Mutating a minibinder against a bacterial HMA domain-containing protein

Target sequence: MNRHLISALALLTLPTAAVAAPERSTSFKVGNLTCPTCPIAVKTAMSRVPGVSRVTVDFTTKVATVTYDPARATPTAIAAASTKVGYPARIAAR

Starting binder: SEEMLREIERDLDEVIEKVEREGDKEMKRMMLDNIERMLEEYKDDPAMRKVLEKEYRKMKRVAAQ

Predicted complex (target, then binder):
């Protein structure tokens, strides 16, 4: 009765660690954010770049902050994804 | 990932609800155009397309009011 349950518990502890290791965060200045509802297109485009784990877009400052794995994604590729969908993005000076 | 898709769907729902309450005709038209462009961009991504088609139908109903 007890032989099978112990082995299954060890496999369930790994998925929650992904949040604990954000690799790098880079901020981007985003152009063409002319309406308060437009940031979703930017967030969606940047989120689909492989290696991106989190995107926040602030309409007031026009800044997108992106958390990503630097072995899989680059700031250049992230900016290009936003630019391709009509929202030019550049790494913010800082 | 499926978690990011759910987050995008939630964000779209919130914006569509705000546009329904407060949006004028131009805002509704702009939101439809934005979702149409996203549908074309992600036409080869079945999971994203499914979310966007659902949200597009919702926004069309809002714009028809």
């Amino acid at each position: 009765m007890n032989r099978h349950l112990i082995s299954a518990l060890a496999l369930l502890t790994l998925p929650t660690a992904a949040v604990a290791a954000p690799e790098r965060s880079t901020s981007f200045k985003v152009g063409n954010l002319t309406c308060p509802t437009c940031p979703i297109a930017v967030k969606t485009a940047m989120s689909r770049v492989p290696g991106v784990s989190r995107v926040t877009v602030d309409f007031t400052t026009k800044v997108a902050t992106v958390t990503y794995d630097p072995a899989r994604a680059t700031p250049t590729a992230i900016a290009a994804a936003s630019t391709k969908v009509g929202y030019p993005a550049r790494i913010a000076a800082r | 990932s499926e978690e990011m898709l759910r987050e995008i769907e939630r964000d779209l729902d919130e914006v569509i609800e705000k546009v329904e309450r407060e949006g004028d005709k131009e805002m509704k038209r702009m939101m439809l155009d934005n979702i149409e462009r996203m549908l074309e961009e992600y036409k080869d991504d079945p999971a994203m397309r499914k979310v966007l088609e659902k949200e597009y139908r919702k926004m069309k109903r809002v714009a028809a009011q």

The complex structures, and the binding effects judged from them, are all computed rather than measured.

Mutant 1. Is V15->A in the starting binder positive, negative or null for predicted affinity? Result: Positive, most likely. Valine on the binder's first helix rests against target T37 and I40, which alanine only grazes. Elsewhere, binder N34 gains a hydrogen bond to target Y87, and binder E41 loses its salt bridge to target K84. The local contacts do not explain the gain, though a small shift in the binder's seating might. This mutant becomes the working design.

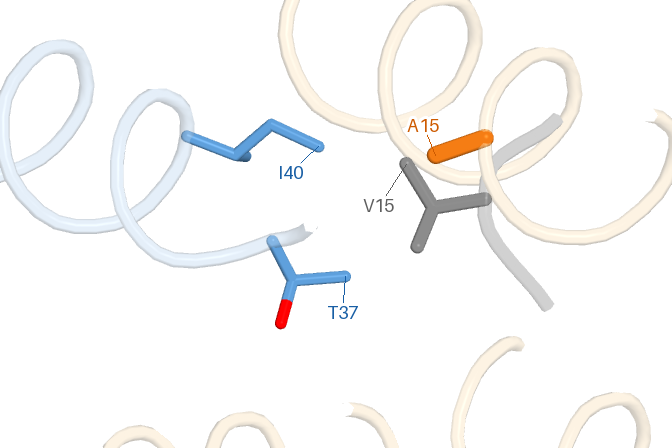
V15->A beside target T37 and I40, with the old side chain in gray, the new one in orange and target residues in blue. Only one of the repeated predictions is pictured each time, with dashes for its possible hydrogen bonds; the description keeps to bonds found in a majority of the models.

Mutant 2. Does N34->Q/Y42->K weaken binding? Result: Yes, it is predicted to weaken it greatly. On the second helix, N34 touches target C35 and hydrogen-bonds to target T37 and Y87, while Y42 lies against target T44 and R48. The mutant cannot be placed reliably, so its contacts are unknown. Glutamine may be too long for the polar site, and lysine may be repelled by target R48. Neither mutation is kept.

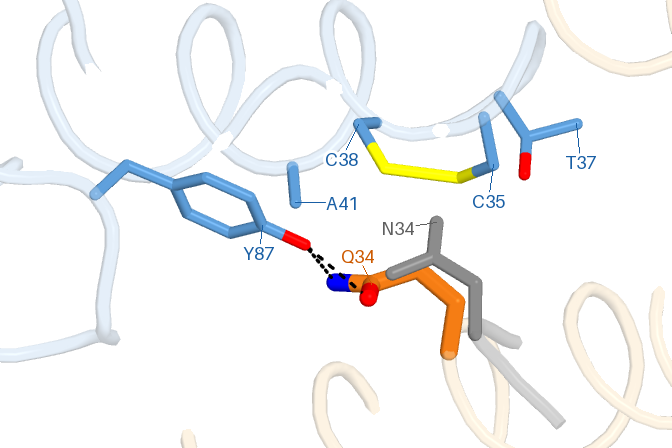
N34->Q with target C35, T37, C38, A41 and Y87.

Mutant 3. Is the binder worse than the working design after D24->P/E41->L? Result: No, it is predicted to bind better. Loop position 24 makes no lasting target contact with either residue. Position 41, on the second helix, meets target V85 before and after, and leucine is a more natural partner for valine than a charged glutamate is. Proline could also stiffen the loop, so the credit cannot be divided. Both mutations join the working design.

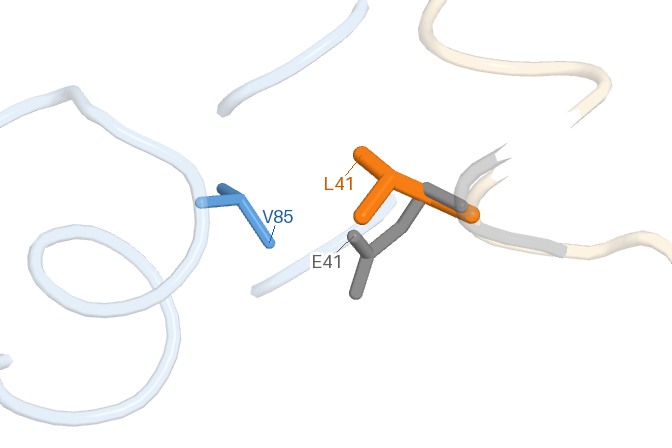
E41->L beside target V85.

Mutant 4. What is the expected binding outcome of I8->V/L41->S? Result: Probably diminished binding. Position 8, on the first helix, still touches target T44, and position 41 still touches target V85. Both side chains shrink and serine is polar, so less hydrophobic surface is presumably buried, though either mutation could be responsible. The working design keeps I8 and L41.

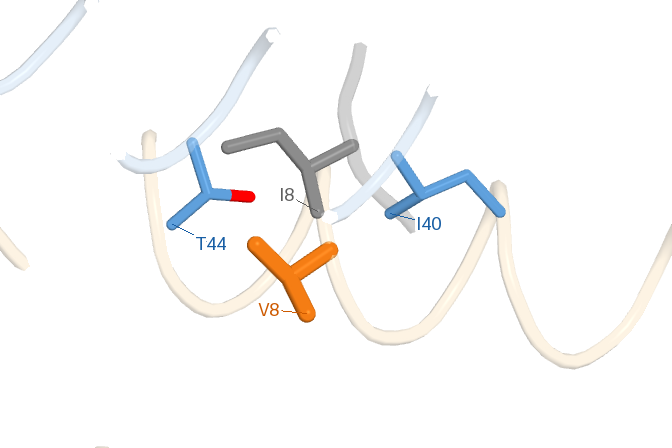
I8->V near target I40 and T44.

Mutant 5. What does L12->F do to the interaction with the target? Result: It tightens the modelled interaction. Leucine and phenylalanine both reach from the first helix to target T37 and I40, and binder A15 now meets target P36. The broader ring plausibly covers this largely nonpolar patch more fully. F12 is carried forward.

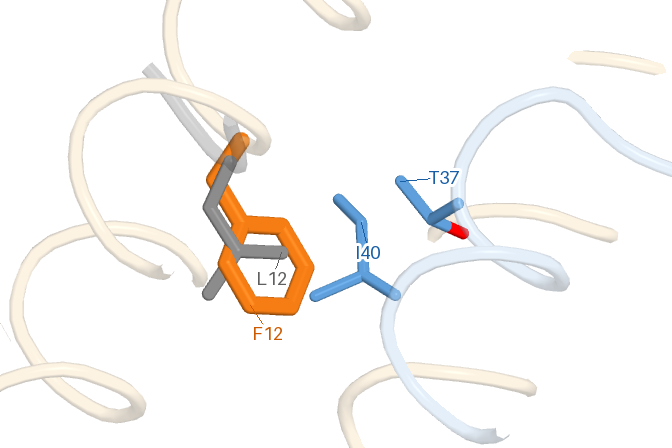
L12->F beside target T37 and I40.

Mutant 6. Is E3->A/R29->Q a help, a hindrance or neither for binding? Result: Neither, as predicted. These positions, on the first and second helices, have no stable contact with the target before or after. Binder E7 settles against target K43 and binder N34 against target C38, without evident benefit. The working design is unchanged.

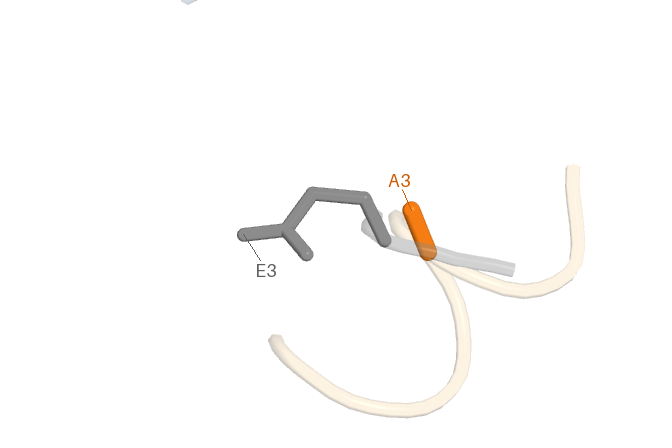
E3->A, with no target residue close enough to draw.

Mutant 7. Should E40->K be rated positive, negative or null for predicted affinity? Result: Null, most likely. Neither side chain at this second-helix position engages the target, which probably explains why even a charge reversal is tolerated. A new contact between binder M27 and target C35 makes no noticeable difference. The mutation is not adopted.

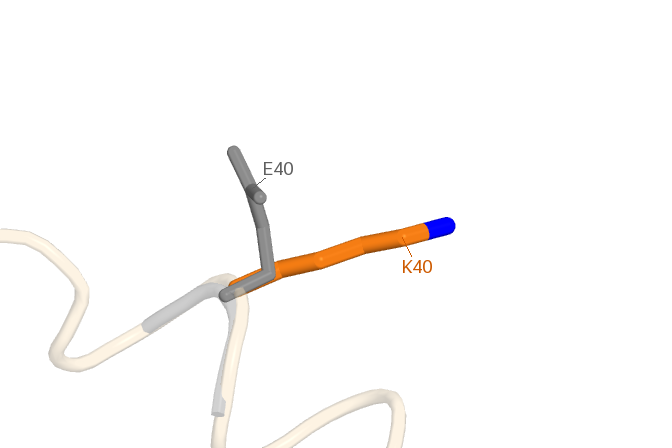
E40->K, with no target residue near enough to show.

Mutant 8. Does D11->N/N34->Q weaken binding? Result: Yes, severely, according to the prediction. On the first helix, position 11 still touches target I40, but its salt bridge to target K43 becomes a neutral hydrogen bond. Q34 keeps the hydrogen bond to target Y87 but loses the one to target T37, along with the contact with target C35. Both polar anchors are disturbed, and either could account for the drop. D11 and N34 stay.

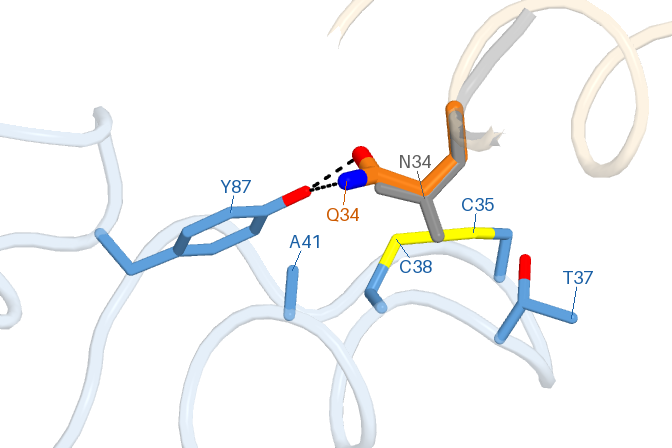
N34->Q among target C35, T37, C38, A41 and Y87.

Mutant 9. Does A15->I/Y42->W make a worse binder than the working design? Result: No, the model has it binding better. Alanine touches target P36, and isoleucine reaches target I40 as well. Tryptophan keeps tyrosine's contacts with target T44 and R48 and extends to target A41 and A45, whose small side chains leave room for a large ring. Binder M38 loses touch with target T44. Wider hydrophobic coverage is the likely explanation, although neither mutation is tested alone. Both enter the working design.

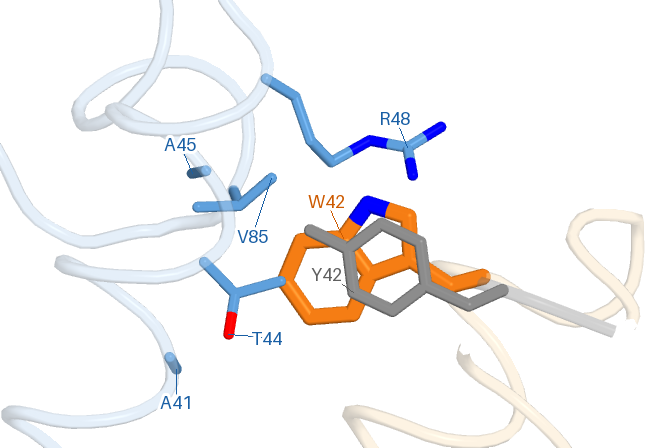
Y42->W with target A41, T44, A45, R48 and V85.

Mutant 10. What binding outcome is expected from M4->V/I15->F? Result: Probably much diminished binding. Position 4, early in the first helix, touches target S47 either way. F15 keeps target P36 but trades target I40 for T37, while binder F12 loses target T37, binder M30 loses target T34 and binder M31 loses target P36. Despite new contacts elsewhere, this suggests that the ring crowds its neighbors; the shorter V4 may also contribute. Both mutations are discarded.

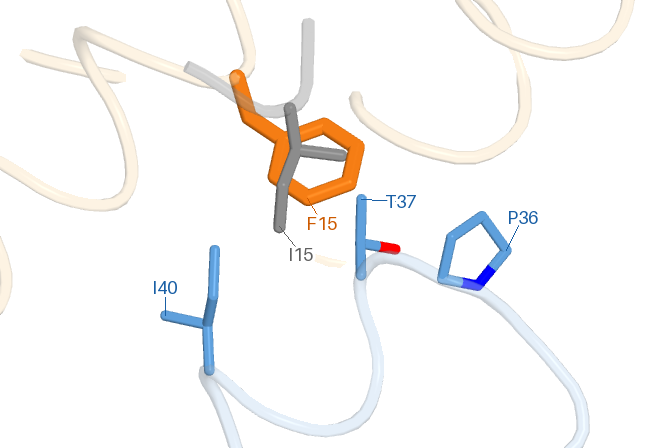
I15->F beside target P36, T37 and I40.

Mutant 11. How does E3->A/G23->A affect the interaction with the target? Result: The predicted interaction holds, with no notable change. Position 3 and loop position 23 form no persistent target contacts in either version, so the interface apparently has little stake in them. The working design stays as it is.

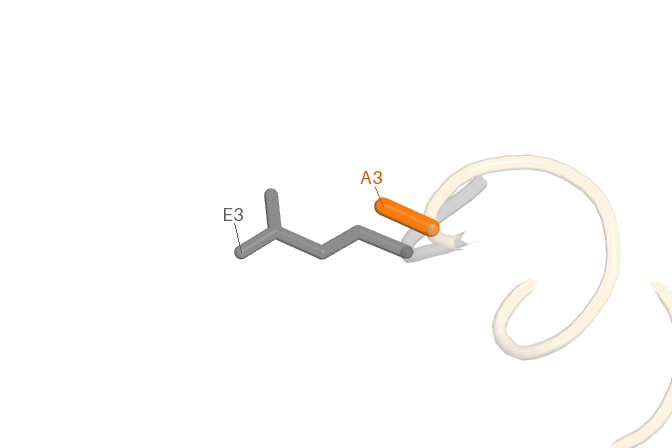
E3->A, with no target residue within drawing distance.

Mutant 12. What is the verdict on E55->K: help, hindrance or neither? Result: Neither, in the prediction. This third-helix position has no regular partner on the target as glutamate or lysine, so its charge seems to matter little. E55 remains.

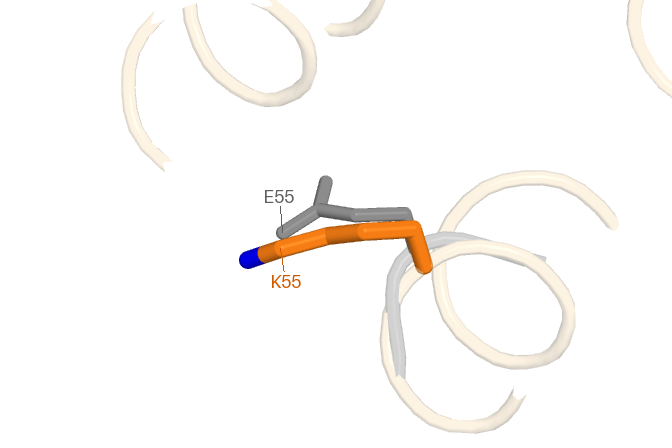
E55->K, too far from the target for any of its residues to be drawn.

Mutant 13. Is M30->N/R37->I positive, negative or null for predicted affinity? Result: Strongly negative, most likely. Both positions lie on the second helix. M30 rests against target T34 and C35, and R37 just brushes target Y87; neither replacement holds a contact. Binder N34 also stops nestling against target T37 and C38, while binder M4 reaches target V52 and S53. The binder may have shifted, but which mutation drives the loss is unresolved. Neither is retained.

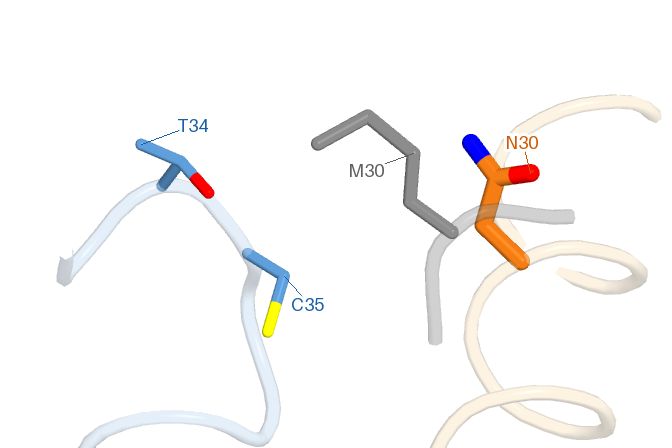
M30->N near target T34 and C35.

Mutant 14. Does M38->N weaken binding? Result: Yes, the predicted loss is large. Methionine, in the middle of the second helix, covers target I40 and A41, whereas asparagine only skims A41. Binder W42 loses target A41 too, and binder N34 loses target C38. A short polar side chain probably leaves a hole in the hydrophobic center of the interface and unsettles its neighbors. The working design keeps M38.

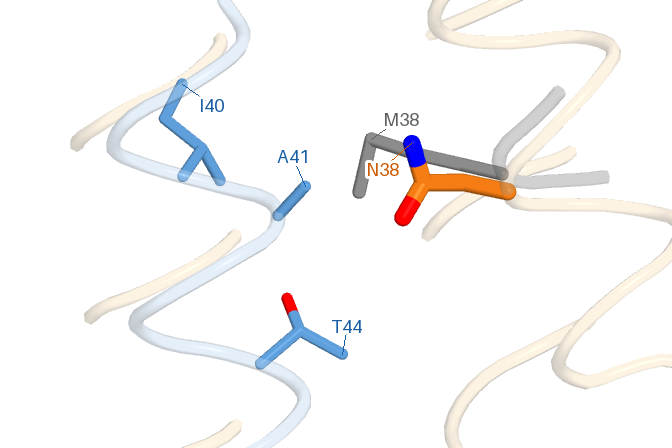
M38->N with target I40, A41 and T44.

Mutant 15. Is the binder worse than the working design after N34->D/W42->L? Result: Yes, it is predicted to bind far worse. Aspartate preserves the hydrogen bonds to target T37 and Y87 but not asparagine's snug fit against target C35, T37 and C38. Leucine touches only target R48, giving up A41, T44 and A45. Binder I15 and M38 both lose target I40. Burying a charge and removing the ring are both plausible costs, and this mutant cannot separate them. N34 and W42 stay.

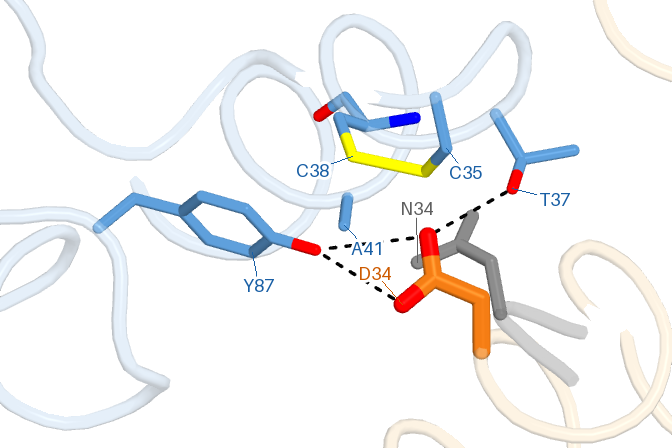
N34->D with target C35, T37, C38, A41 and Y87.

Mutant 16. What is the expected binding outcome of I15->Y? Result: Probably greatly diminished binding. Like phenylalanine in mutant 10, tyrosine keeps target P36 and exchanges target I40 for T37. Again binder M30 loses target T34 and binder M31 loses target P36, and a new hydrogen bond from binder N34 to the backbone of target T37 does not compensate. Since this mutation acts alone, it supports the inference that position 15 accommodates aliphatic side chains but not aromatic rings. I15 is retained.

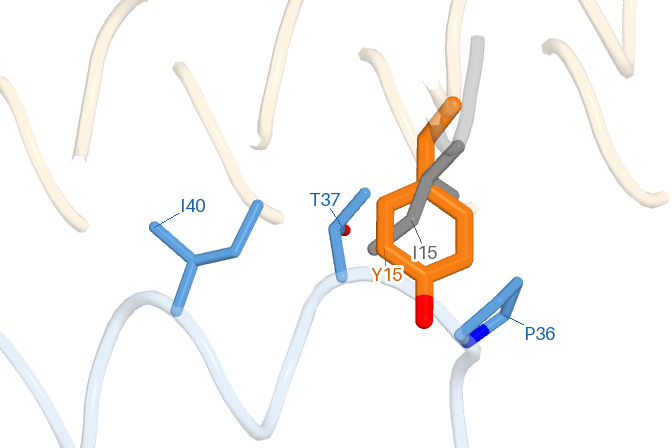
I15->Y beside target P36, T37 and I40.

Mutant 17. What does F12->Y do to the interaction with the target? Result: It loosens the modelled interaction. The ring still meets target T37 and I40, but the added hydroxyl finds no hydrogen-bond partner on the target. Binder I15 loses target I40 and binder M30 loses target T34, while binder M4 and M38 pick up contacts. A hydroxyl in a tight, nonpolar space may be nudging the helices out of place. F12 stays.

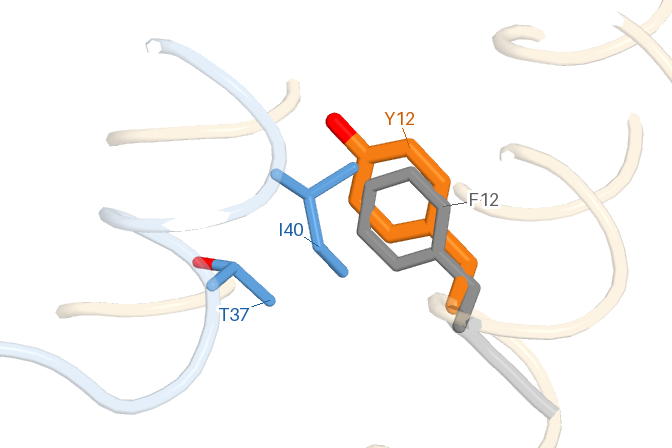
F12->Y beside target T37 and I40.

Mutant 18. Does D11->N/D45->E help binding, hinder it or do neither? Result: It is predicted to be a major hindrance. N11 still touches target I40 but has no salt bridge to target K43. In the loop after the second helix, E45 preserves aspartate's salt bridge to target R48 and also lies against that residue. The lost charge at position 11 is the likelier cause, consistent with mutant 8, although D11->N never appears alone. Both aspartates are kept.

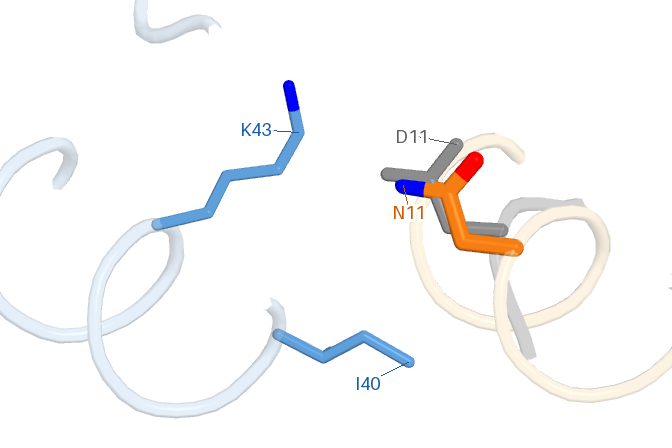
D11->N near target I40 and K43.

Mutant 19. How does M30->A rate for predicted affinity: positive, negative or null? Result: Null, most likely. Alanine gives up methionine's contact with target T34 and only grazes target C35, so these contacts appear dispensable. Their loss alone is therefore unlikely to explain mutant 13, where asparagine itself or R37->I may be responsible. The working design keeps M30.

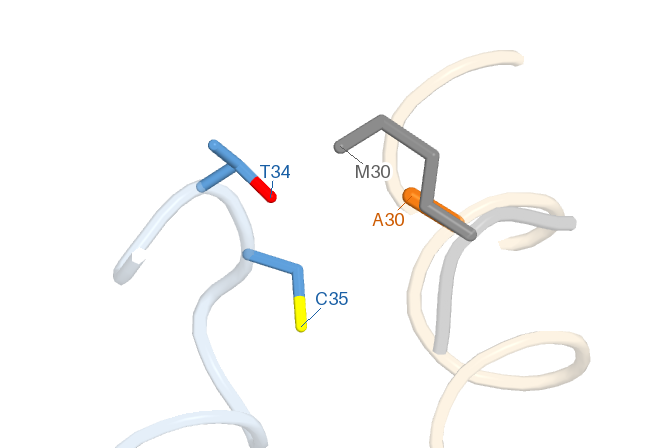
M30->A near target T34 and C35.

The best design overall is mutant 9, which differs from the start by L12->F/V15->I/D24->P/E41->L/Y42->W. Its interface is modelled with confidence, and it is predicted to bind far better than the starting binder.

Final sequence: SEEMLREIERDFDEIIEKVEREGPKEMKRMMLDNIERMLELWKDDPAMRKVLEKEYRKMKRVAAQ

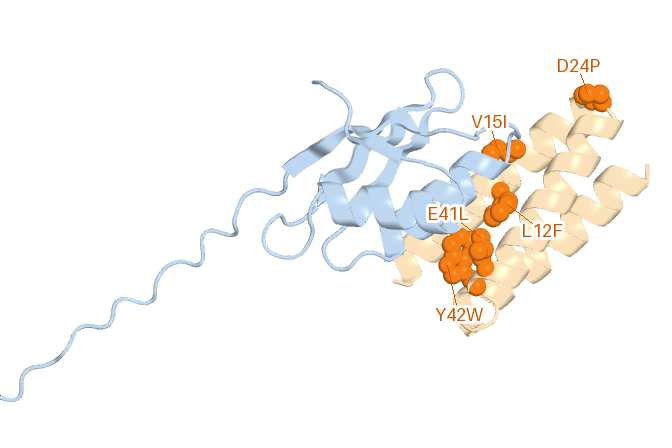
The final complex, with the target in pale blue, the binder in pale orange and side chains that differ from the start as orange spheres.

For this target, the predictions favor close hydrophobic coverage from target P36 and T37 along the helical face of I40, A41, T44 and A45. The binder supplies phenylalanine at 12, a nonaromatic hydrophobic residue such as isoleucine at 15, methionine at 38 and a large ring such as tryptophan at 42. Binder I8 against target T44 and binder L41 against target V85 extend that surface. Around it, the favored polar anchors are a neutral asparagine at binder 34, hydrogen-bonded to target T37 and Y87, and aspartates at binder 11 and 45, paired with target K43 and R48. The preferences at 8, 11, 34, 41, 42 and 45 rest on paired mutations and are less certain.

The clearest things to avoid, by these predictions, are an aromatic ring at binder 15, a ring hydroxyl at 12 and a short polar residue at 38. Changing N34, neutralizing D11 or putting a nonaromatic residue at 42 also looks risky. The changes tried at binder 3, 23, 29, 40 and 55, away from the interface, have little predicted effect, and the same holds for alanine at 30.